# Substitutions in a minibinder against a Nostoc response regulatory domain

The target is a response regulatory domain-containing protein from Nostoc.

Target sequence: MHKILVIEDNFLLLDLINELLLLSGFHAITTSNYQEGHELLTVEQPNLVLCNYPFFDLDNLTILQNLCDDAAIHNTPLLFMLGYQIIRMPKLHLMTKNYETVVKPFPSVILLKKIYNLLQISTNASKAGLIVNQV

Starting binder sequence: QSKPLKQLIRAFDFLTFALQEDDDDDDDDDDDDDEEEEFVKAFTELKKYLSKKALDRIYKSLSKNPRLRSVYKRIKK

The two are predicted to dock like this:
Amino acid sequence: MHKILVIEDNFLLLDLINELLLLSGFHAITTSNYQEGHELLTVEQPNLVLCNYPFFDLDNLTILQNLCDDAAIHNTPLLFMLGYQIIRMPKLHLMTKNYETVVKPFPSVILLKKIYNLLQISTNASKAGLIVNQV
Amino acid sequence: QSKPLKQLIRAFDFLTFALQEDDDDDDDDDDDDDEEEEFVKAFTELKKYLSKKALDRIYKSLSKNPRLRSVYKRIKK
């Protein structure tokens, strides 16, 4: 019964991620708005934040930086979704190493594996046959 | 319960791969017709479990993407 906050401004991807997480047994809290995402971090206190990285949007990068600072204070792990052509995070200064990245496009099983790792849920023998085809 | 998840994994992977607008360089699948057919089959089963919001979003996004309009026409039928 883990709560995952999802911040993604591509509405189709946001809805697909929502459905994937719900069918995987998570509570998904979704928004396309980074400021609302920061507010939801405080209100909902999710167990993980899955967030699109807004490389070319300085205003949203500033909001994301504040969100990341608050997540670090609460020990909330972060999973960043990076665009294909951008595989570095050049403008965030993360206060924690409790994060992972995934590069778009990504197989859903890779997303789920990284979520399980960050939530410290076993991904091995007991769950491999339910969720994941081998890569 | 695991059947809808497996179908969503297949649909998710197809859609997210197809949404990569500049992947023509790396998108050299010999079995494109097979992947489309697997998506159409998966989506036919999956739509029973998706919310109307998610369905509407999928239809809208497919219809607007030139690479995916043929797929949209197949699943809209």

All structures and outcomes here come from computed predictions of the interface, and none is a measurement of binding.

## Round 1: L5->Y

The starting design is the first parent. Its L5, in helix 1, rests against target L23 and I131. With tyrosine here, the variant scores below the parent and has no reliably modelled binding mode. A rigid ring with a polar tip may fit this aliphatic patch less well than leucine does. The substitution is dropped.

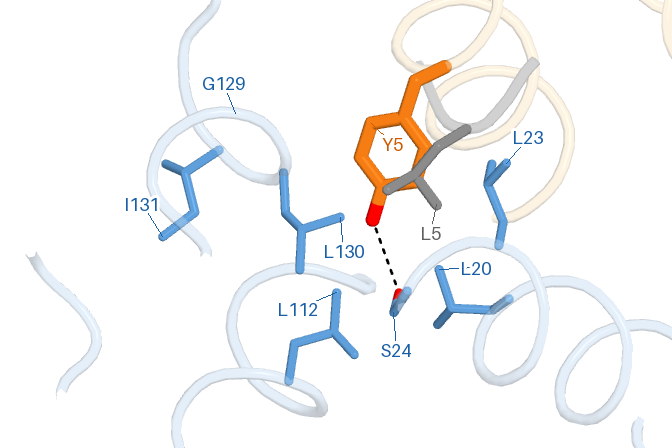
Binder L5->Y near target L20, L23, L112 and I131, with the old side chain in gray, the new one in orange and target residues in blue. These views use one predicted model apiece and draw its polar contacts as dashes; the text counts only contacts that most of the models share.

## Round 2: L19->R

Binder L19, late in helix 1, makes a nonpolar contact with target L12. Arginine is predicted to be strongly deleterious, and the parent stays. The variant cannot be placed on the target with confidence, so the cause is an inference: a charged group probably makes a poor cover for a target leucine.

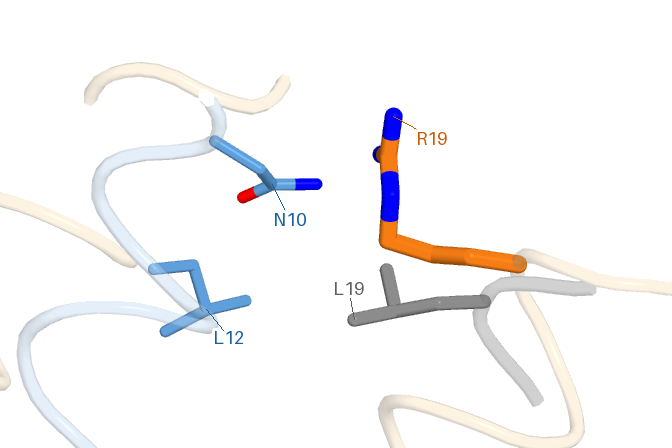
Binder L19->R beside target N10 and L12.

## Round 3: R57->L

In helix 3, binder R57 lies against target F11, L12 and D15 and forms a salt bridge with D15. Predicted affinity decreases with leucine, which is not kept. No dependable pose emerges. Leucine cannot pair with the aspartate, but its branched, nonpolar bulk could also be awkward beside that charge, and this round does not separate the two effects.

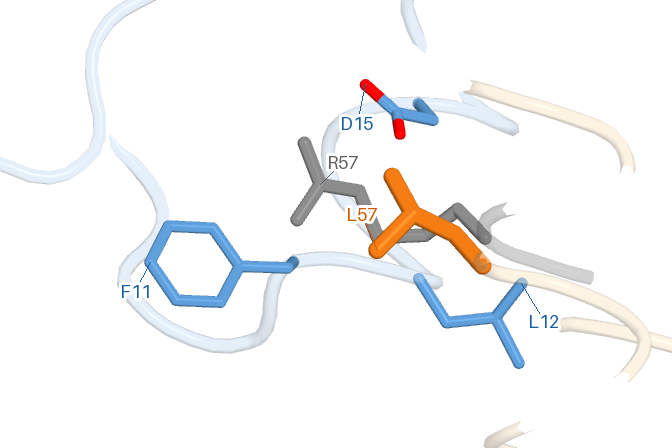
Binder R57->L, with the variant overlaid on the parent's pose, near target F11, L12 and D15.

## Round 4: L5->Q

Glutamine replaces the helix 1 leucine that touches target L23 and I131. The predicted effect is negative, and L5 is retained. Again the binding mode is uncertain. Glutamine and tyrosine differ in shape but both bring a polar group, which suggests that this patch prefers a purely aliphatic partner.

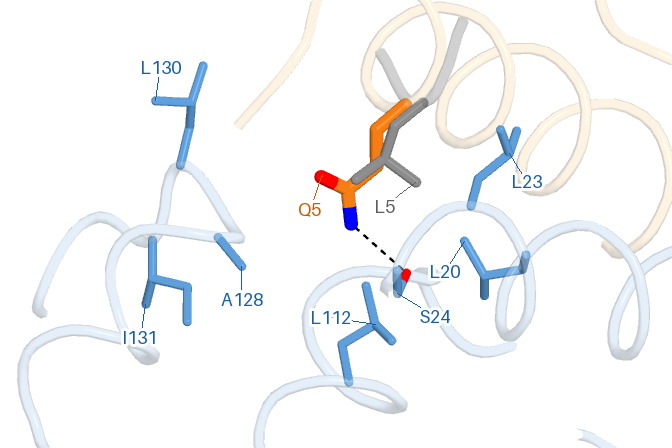
Binder L5->Q among target L20, L23, L112 and I131.

## Round 5: L15->F

Binder L15 reaches from helix 1 to target L16. The phenylalanine variant scores below the parent and is set aside. Its placement is too uncertain to read contacts from. Both side chains are hydrophobic, so shape is the likelier problem: a broad, flat ring may crowd a space that accommodates leucine.

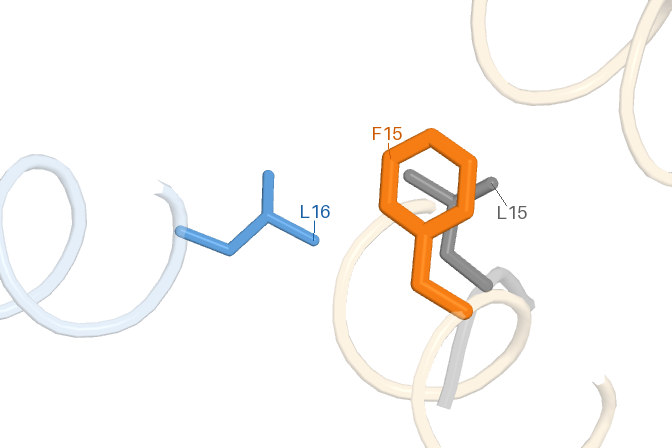
Binder L15->F next to target L16.

## Round 6: D13->E

Binder D13, in helix 1, touches target P107 and hydrogen-bonds to both the backbone and the side chain of target S108. Predicted affinity decreases sharply with glutamate, so the parent stands.

The model finds no trustworthy arrangement of the complex. Target S108 sits at the start of a helix, where exposed backbone NH groups are good partners for a carboxylate. Glutamate keeps the charge, but its extra methylene probably carries that group out of position.

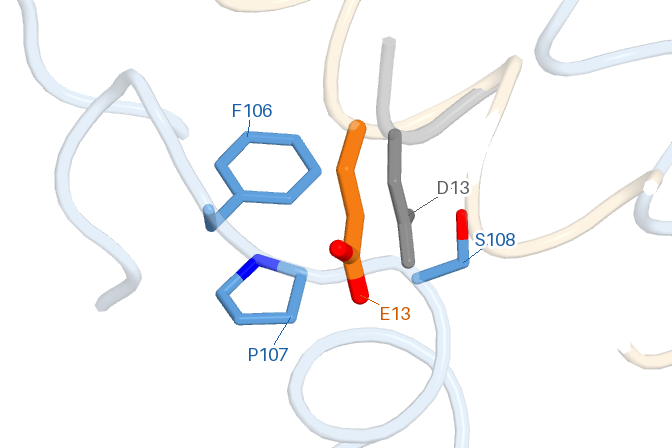
Binder D13->E by target F106, P107 and S108.

## Round 7: D26->I

Binder D26 belongs to a long acidic loop and has no persistent contact with the target. Isoleucine is predicted to be neutral and is not adopted. It also stays clear of the interface, which would explain why such a large change in chemistry matters so little.

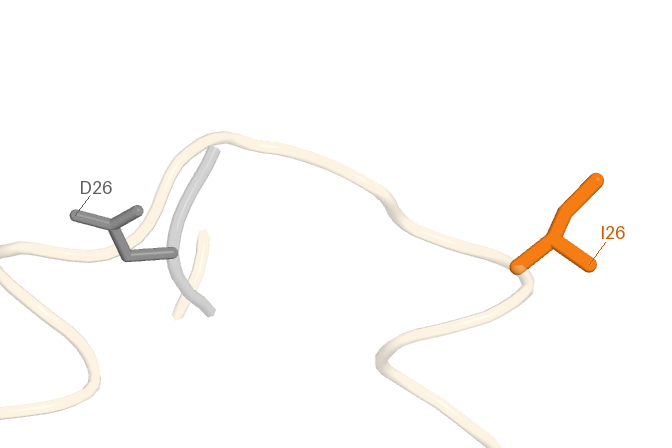
Binder D26->I, with the old binder overlaid on the new pose and no target residue close enough to show.

## Round 8: F12->L

From helix 1, binder F12 settles into a mostly hydrophobic site formed by target L13, L16, I17, L20, F106 and S108. The predicted effect of leucine is negative, and F12 stays. The resulting pose is unreliable. Leucine preserves the nonpolar character but is probably too small to span the site, and it gives up any aromatic interaction with target F106.

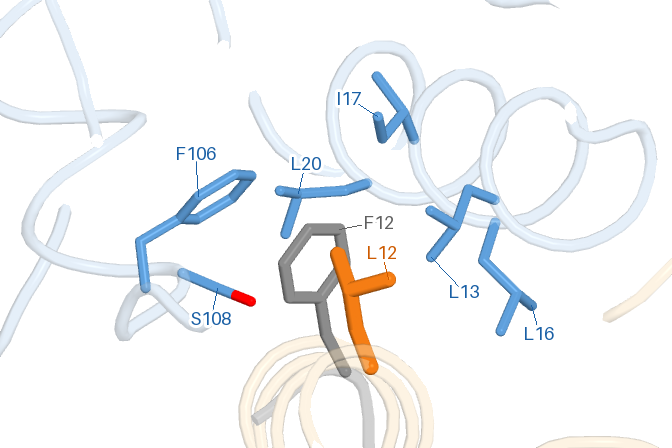
Binder F12->L surrounded by target L13, L16, I17, L20, F106 and S108.

## Round 9: A54->T

Binder A54, in helix 3, touches only target E19. With threonine, the design scores far above the parent and becomes the new parent.

T54 contacts target D15 as well as E19 and forms a hydrogen bond to E19. Its neighbor, binder K53, gains a salt bridge with target D15. Threonine appears well suited to this acidic face because it adds a little bulk and a hydroxyl donor while staying short. The new salt bridge may contribute to the predicted gain too.

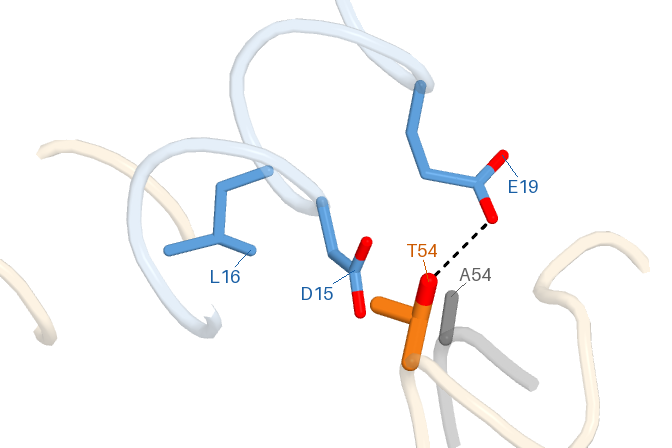
Binder A54->T facing target D15, L16 and E19.

## Round 10: D24->Q

Binder D24 lies in the acidic loop, without a lasting target contact. The glutamine variant scores about level with the parent, which remains the T54 design. Q24 finds no regular partner either, so removing this charge seems to have little bearing on the interface.

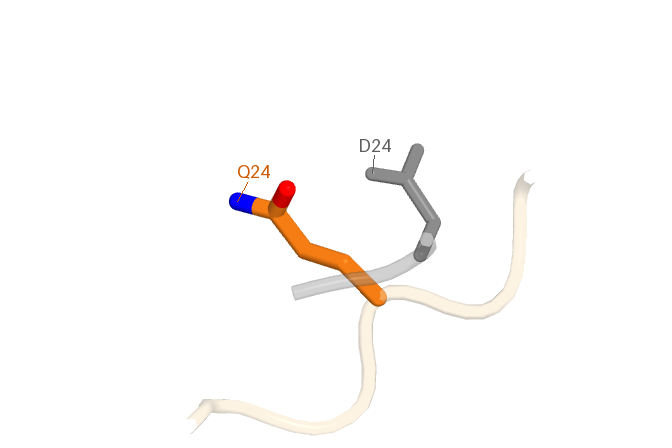
Binder D24->Q, with no target residue near enough to be drawn.

## Round 11: D13->N

Asparagine takes the place of the helix 1 aspartate that touches target P107 and hydrogen-bonds to target S108. The substitution is predicted to be strongly deleterious and is discarded.

N13 still touches P107, but the hydrogen bonds to S108 are gone. Elsewhere, binder L8 loses target L23, binder F12 loses target L13 and binder F17 loses target F106, while binder L19 gains a contact with target L12. Asparagine has nearly the size of aspartate without its charge. Together with the glutamate result, this suggests that both reach and charge matter here, and that D13 helps to seat the whole helix.

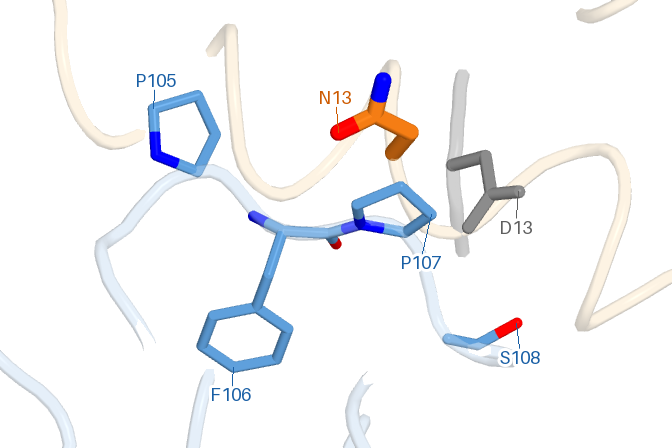
Binder D13->N alongside target P105, F106, P107 and S108.

## Round 12: I9->M

Binder I9, in helix 1, leans on target V109. Predicted affinity increases with methionine, and the new parent carries both M9 and T54.

M9 keeps the V109 contact and extends to target S108 and L112, while its backbone forms a hydrogen bond to S108. The longer, unbranched side chain can probably follow this largely nonpolar surface farther than isoleucine can. The backbone bond may reflect a slightly closer seating of the helix.

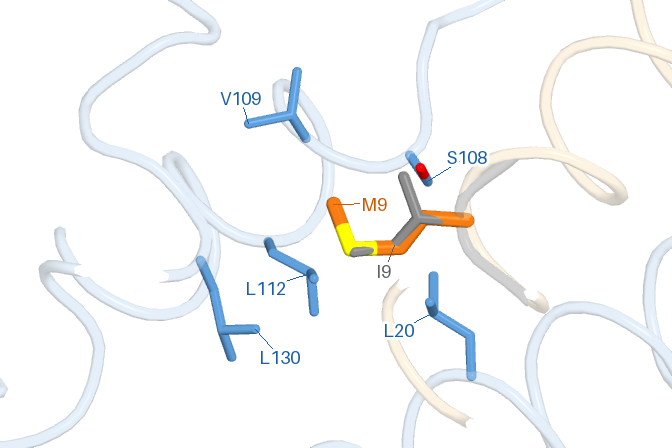
Binder I9->M, with the old binder overlaid on the new pose, near target L20, S108, V109 and L112.

## Round 13: L8->V

Binder L8 spans target E19, L20 and L23 from helix 1. With valine the predicted effect is strongly negative, so L8 is kept.

V8 reaches only L23. Binder P4 loses its contact with target L23, and binder S51 loses its hydrogen bonds to target E19. New contacts of binder Y49 with target L23 and binder I58 with target L12 do not compensate. The shorter side chain likely leaves a gap over target L20 and lets the surrounding interface shift.

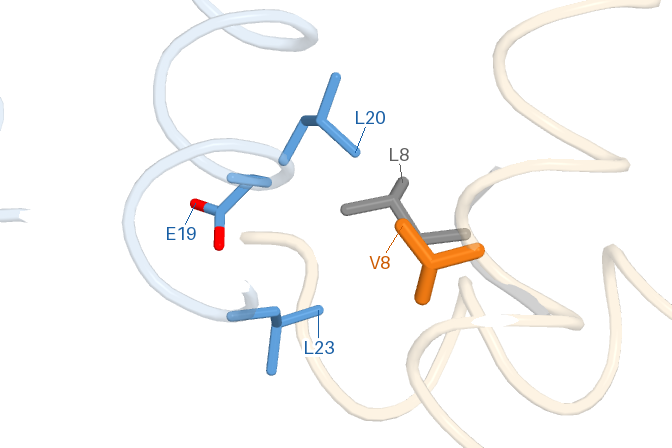
Binder L8->V opposite target E19, L20 and L23.

## Round 14: D13->Y

This round puts tyrosine at binder position 13, where aspartate contacts target P107 and hydrogen-bonds to target S108. The variant scores far below the parent and goes no further.

Y13 lies along target P105, F106 and P107 but makes no hydrogen bond to S108. Binder T16 gains packing against target F106 and a hydrogen bond to its backbone, and binder L19 picks up target L12. Meanwhile, binder L8, M9 and F17 lose target L23, L112 and F106, respectively. Broader contact with the target loop apparently cannot replace a short carboxylate aimed at S108.

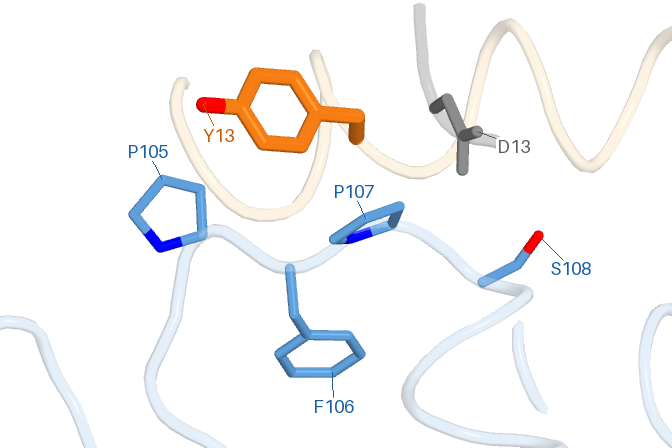
Binder D13->Y against target P105, F106, P107 and S108.

## Round 15: D24->Q

This loop substitution returns, now in the parent containing M9, where D24 still has no stable target partner. Predicted affinity is essentially unchanged, and the parent is retained. Q24 again makes no sustained contact, consistent with a position outside the binding surface.

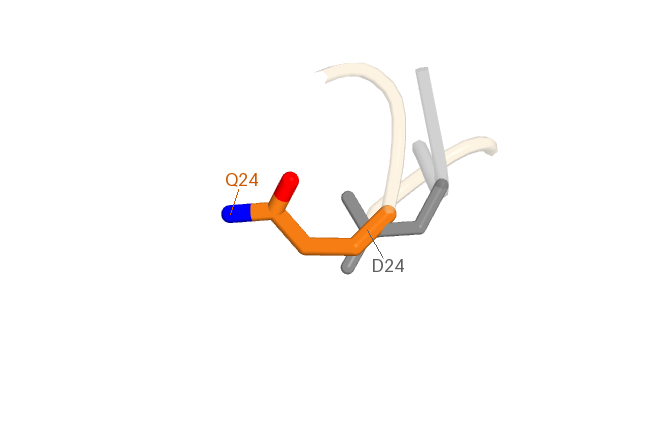
Binder D24->Q in the M9 parent, with no target residue within drawing range.

## Round 16: F12->Q

Glutamine replaces the helix 1 ring enclosed by target L13, L16, I17, L20, F106 and S108. Predicted affinity decreases steeply, and the substitution is rejected. No convincing binding mode remains. Like leucine, glutamine is smaller than phenylalanine, and it would also put a polar amide among hydrophobic residues. Both results point to a site that needs a large nonpolar side chain.

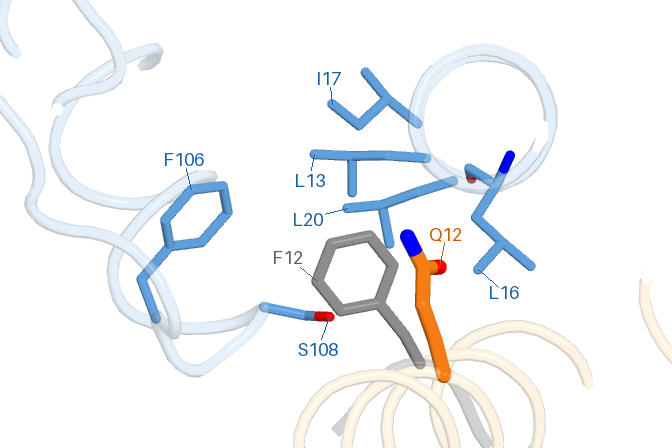
Binder F12->Q within the site formed by target L13, L16, I17, L20, F106 and S108.

## Round 17: K53->R

In helix 3 of the parent, K53 forms a salt bridge with target D15. Arginine is predicted to be neutral, so lysine stays. R53 makes the same salt bridge, suggesting that either long, positively charged side chain can serve here.

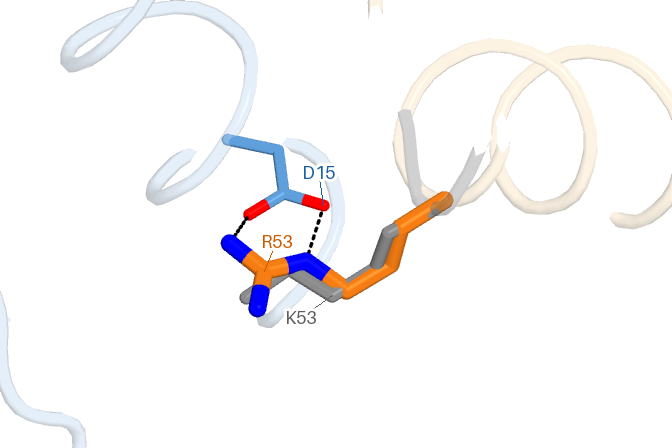
Binder K53->R near target D15.

## Round 18: R57->A

Alanine replaces the helix 3 arginine that lies against target F11, L12 and D15 and pairs with D15's charge. The variant scores about the same as the parent and is not carried forward.

A57 only grazes target L12 and D15, and the salt bridge is lost. The contacts alone do not explain why this costs so little. Binder K53 in this parent may already satisfy D15, a pairing absent when leucine was tried in round 3. Alternatively, leucine's bulk may have been the problem. The parents differ, so the question stays open.

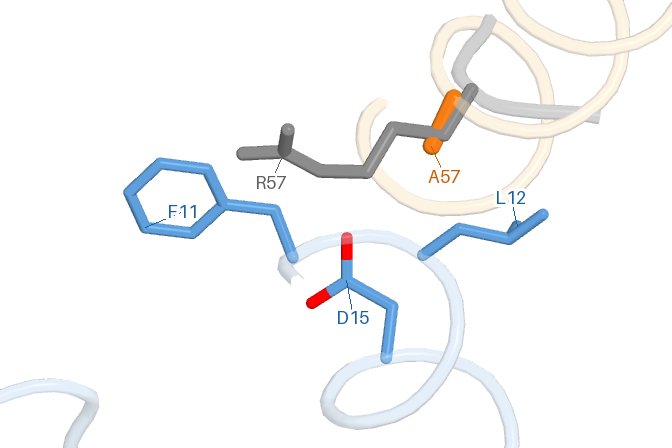
Binder R57->A beside target F11, L12 and D15.

## The final design

The best design carries I9->M + A54->T. It scores far above the starting binder, and its interface is predicted with confidence.

Final binder sequence: QSKPLKQLMRAFDFLTFALQEDDDDDDDDDDDDDEEEEFVKAFTELKKYLSKKTLDRIYKSLSKNPRLRSVYKRIKK

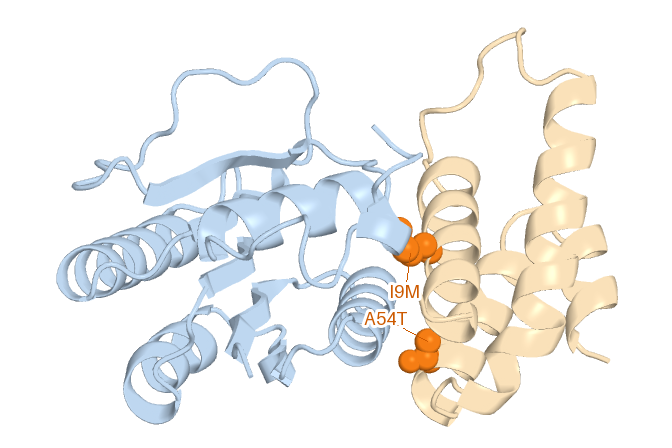
The complete final complex, with the target in pale blue, the binder in pale orange and the substituted side chains, M9 and T54, as orange spheres.

## What the predictions favor

Against the target's hydrophobic surface, the predictions favor closely fitted nonpolar side chains on binder helix 1. F12 fills the site around target L16, L20 and F106, L8 bridges to target L20 and L23, and a flexible M9 reaches target V109 and L112. Leucine is preferred to the alternatives tried at binder positions 5, 15 and 19.

The polar contacts call for a short carboxylate, binder D13, at target S108, and a small hydrogen-bond donor, binder T54, at target E19. Lysine or arginine at binder position 53 pairs with target D15. With these in place, binder R57 appears dispensable despite its many contacts, and the tested loop positions, 24 and 26, offer no predicted gain.

The changes to avoid in the binder are smaller side chains at 8 or 12, polar or charged groups at 5, 12 or 19, added bulk at 15, and possibly leucine at 57. The predictions are especially strict about D13, where even glutamate and asparagine are strongly disfavored.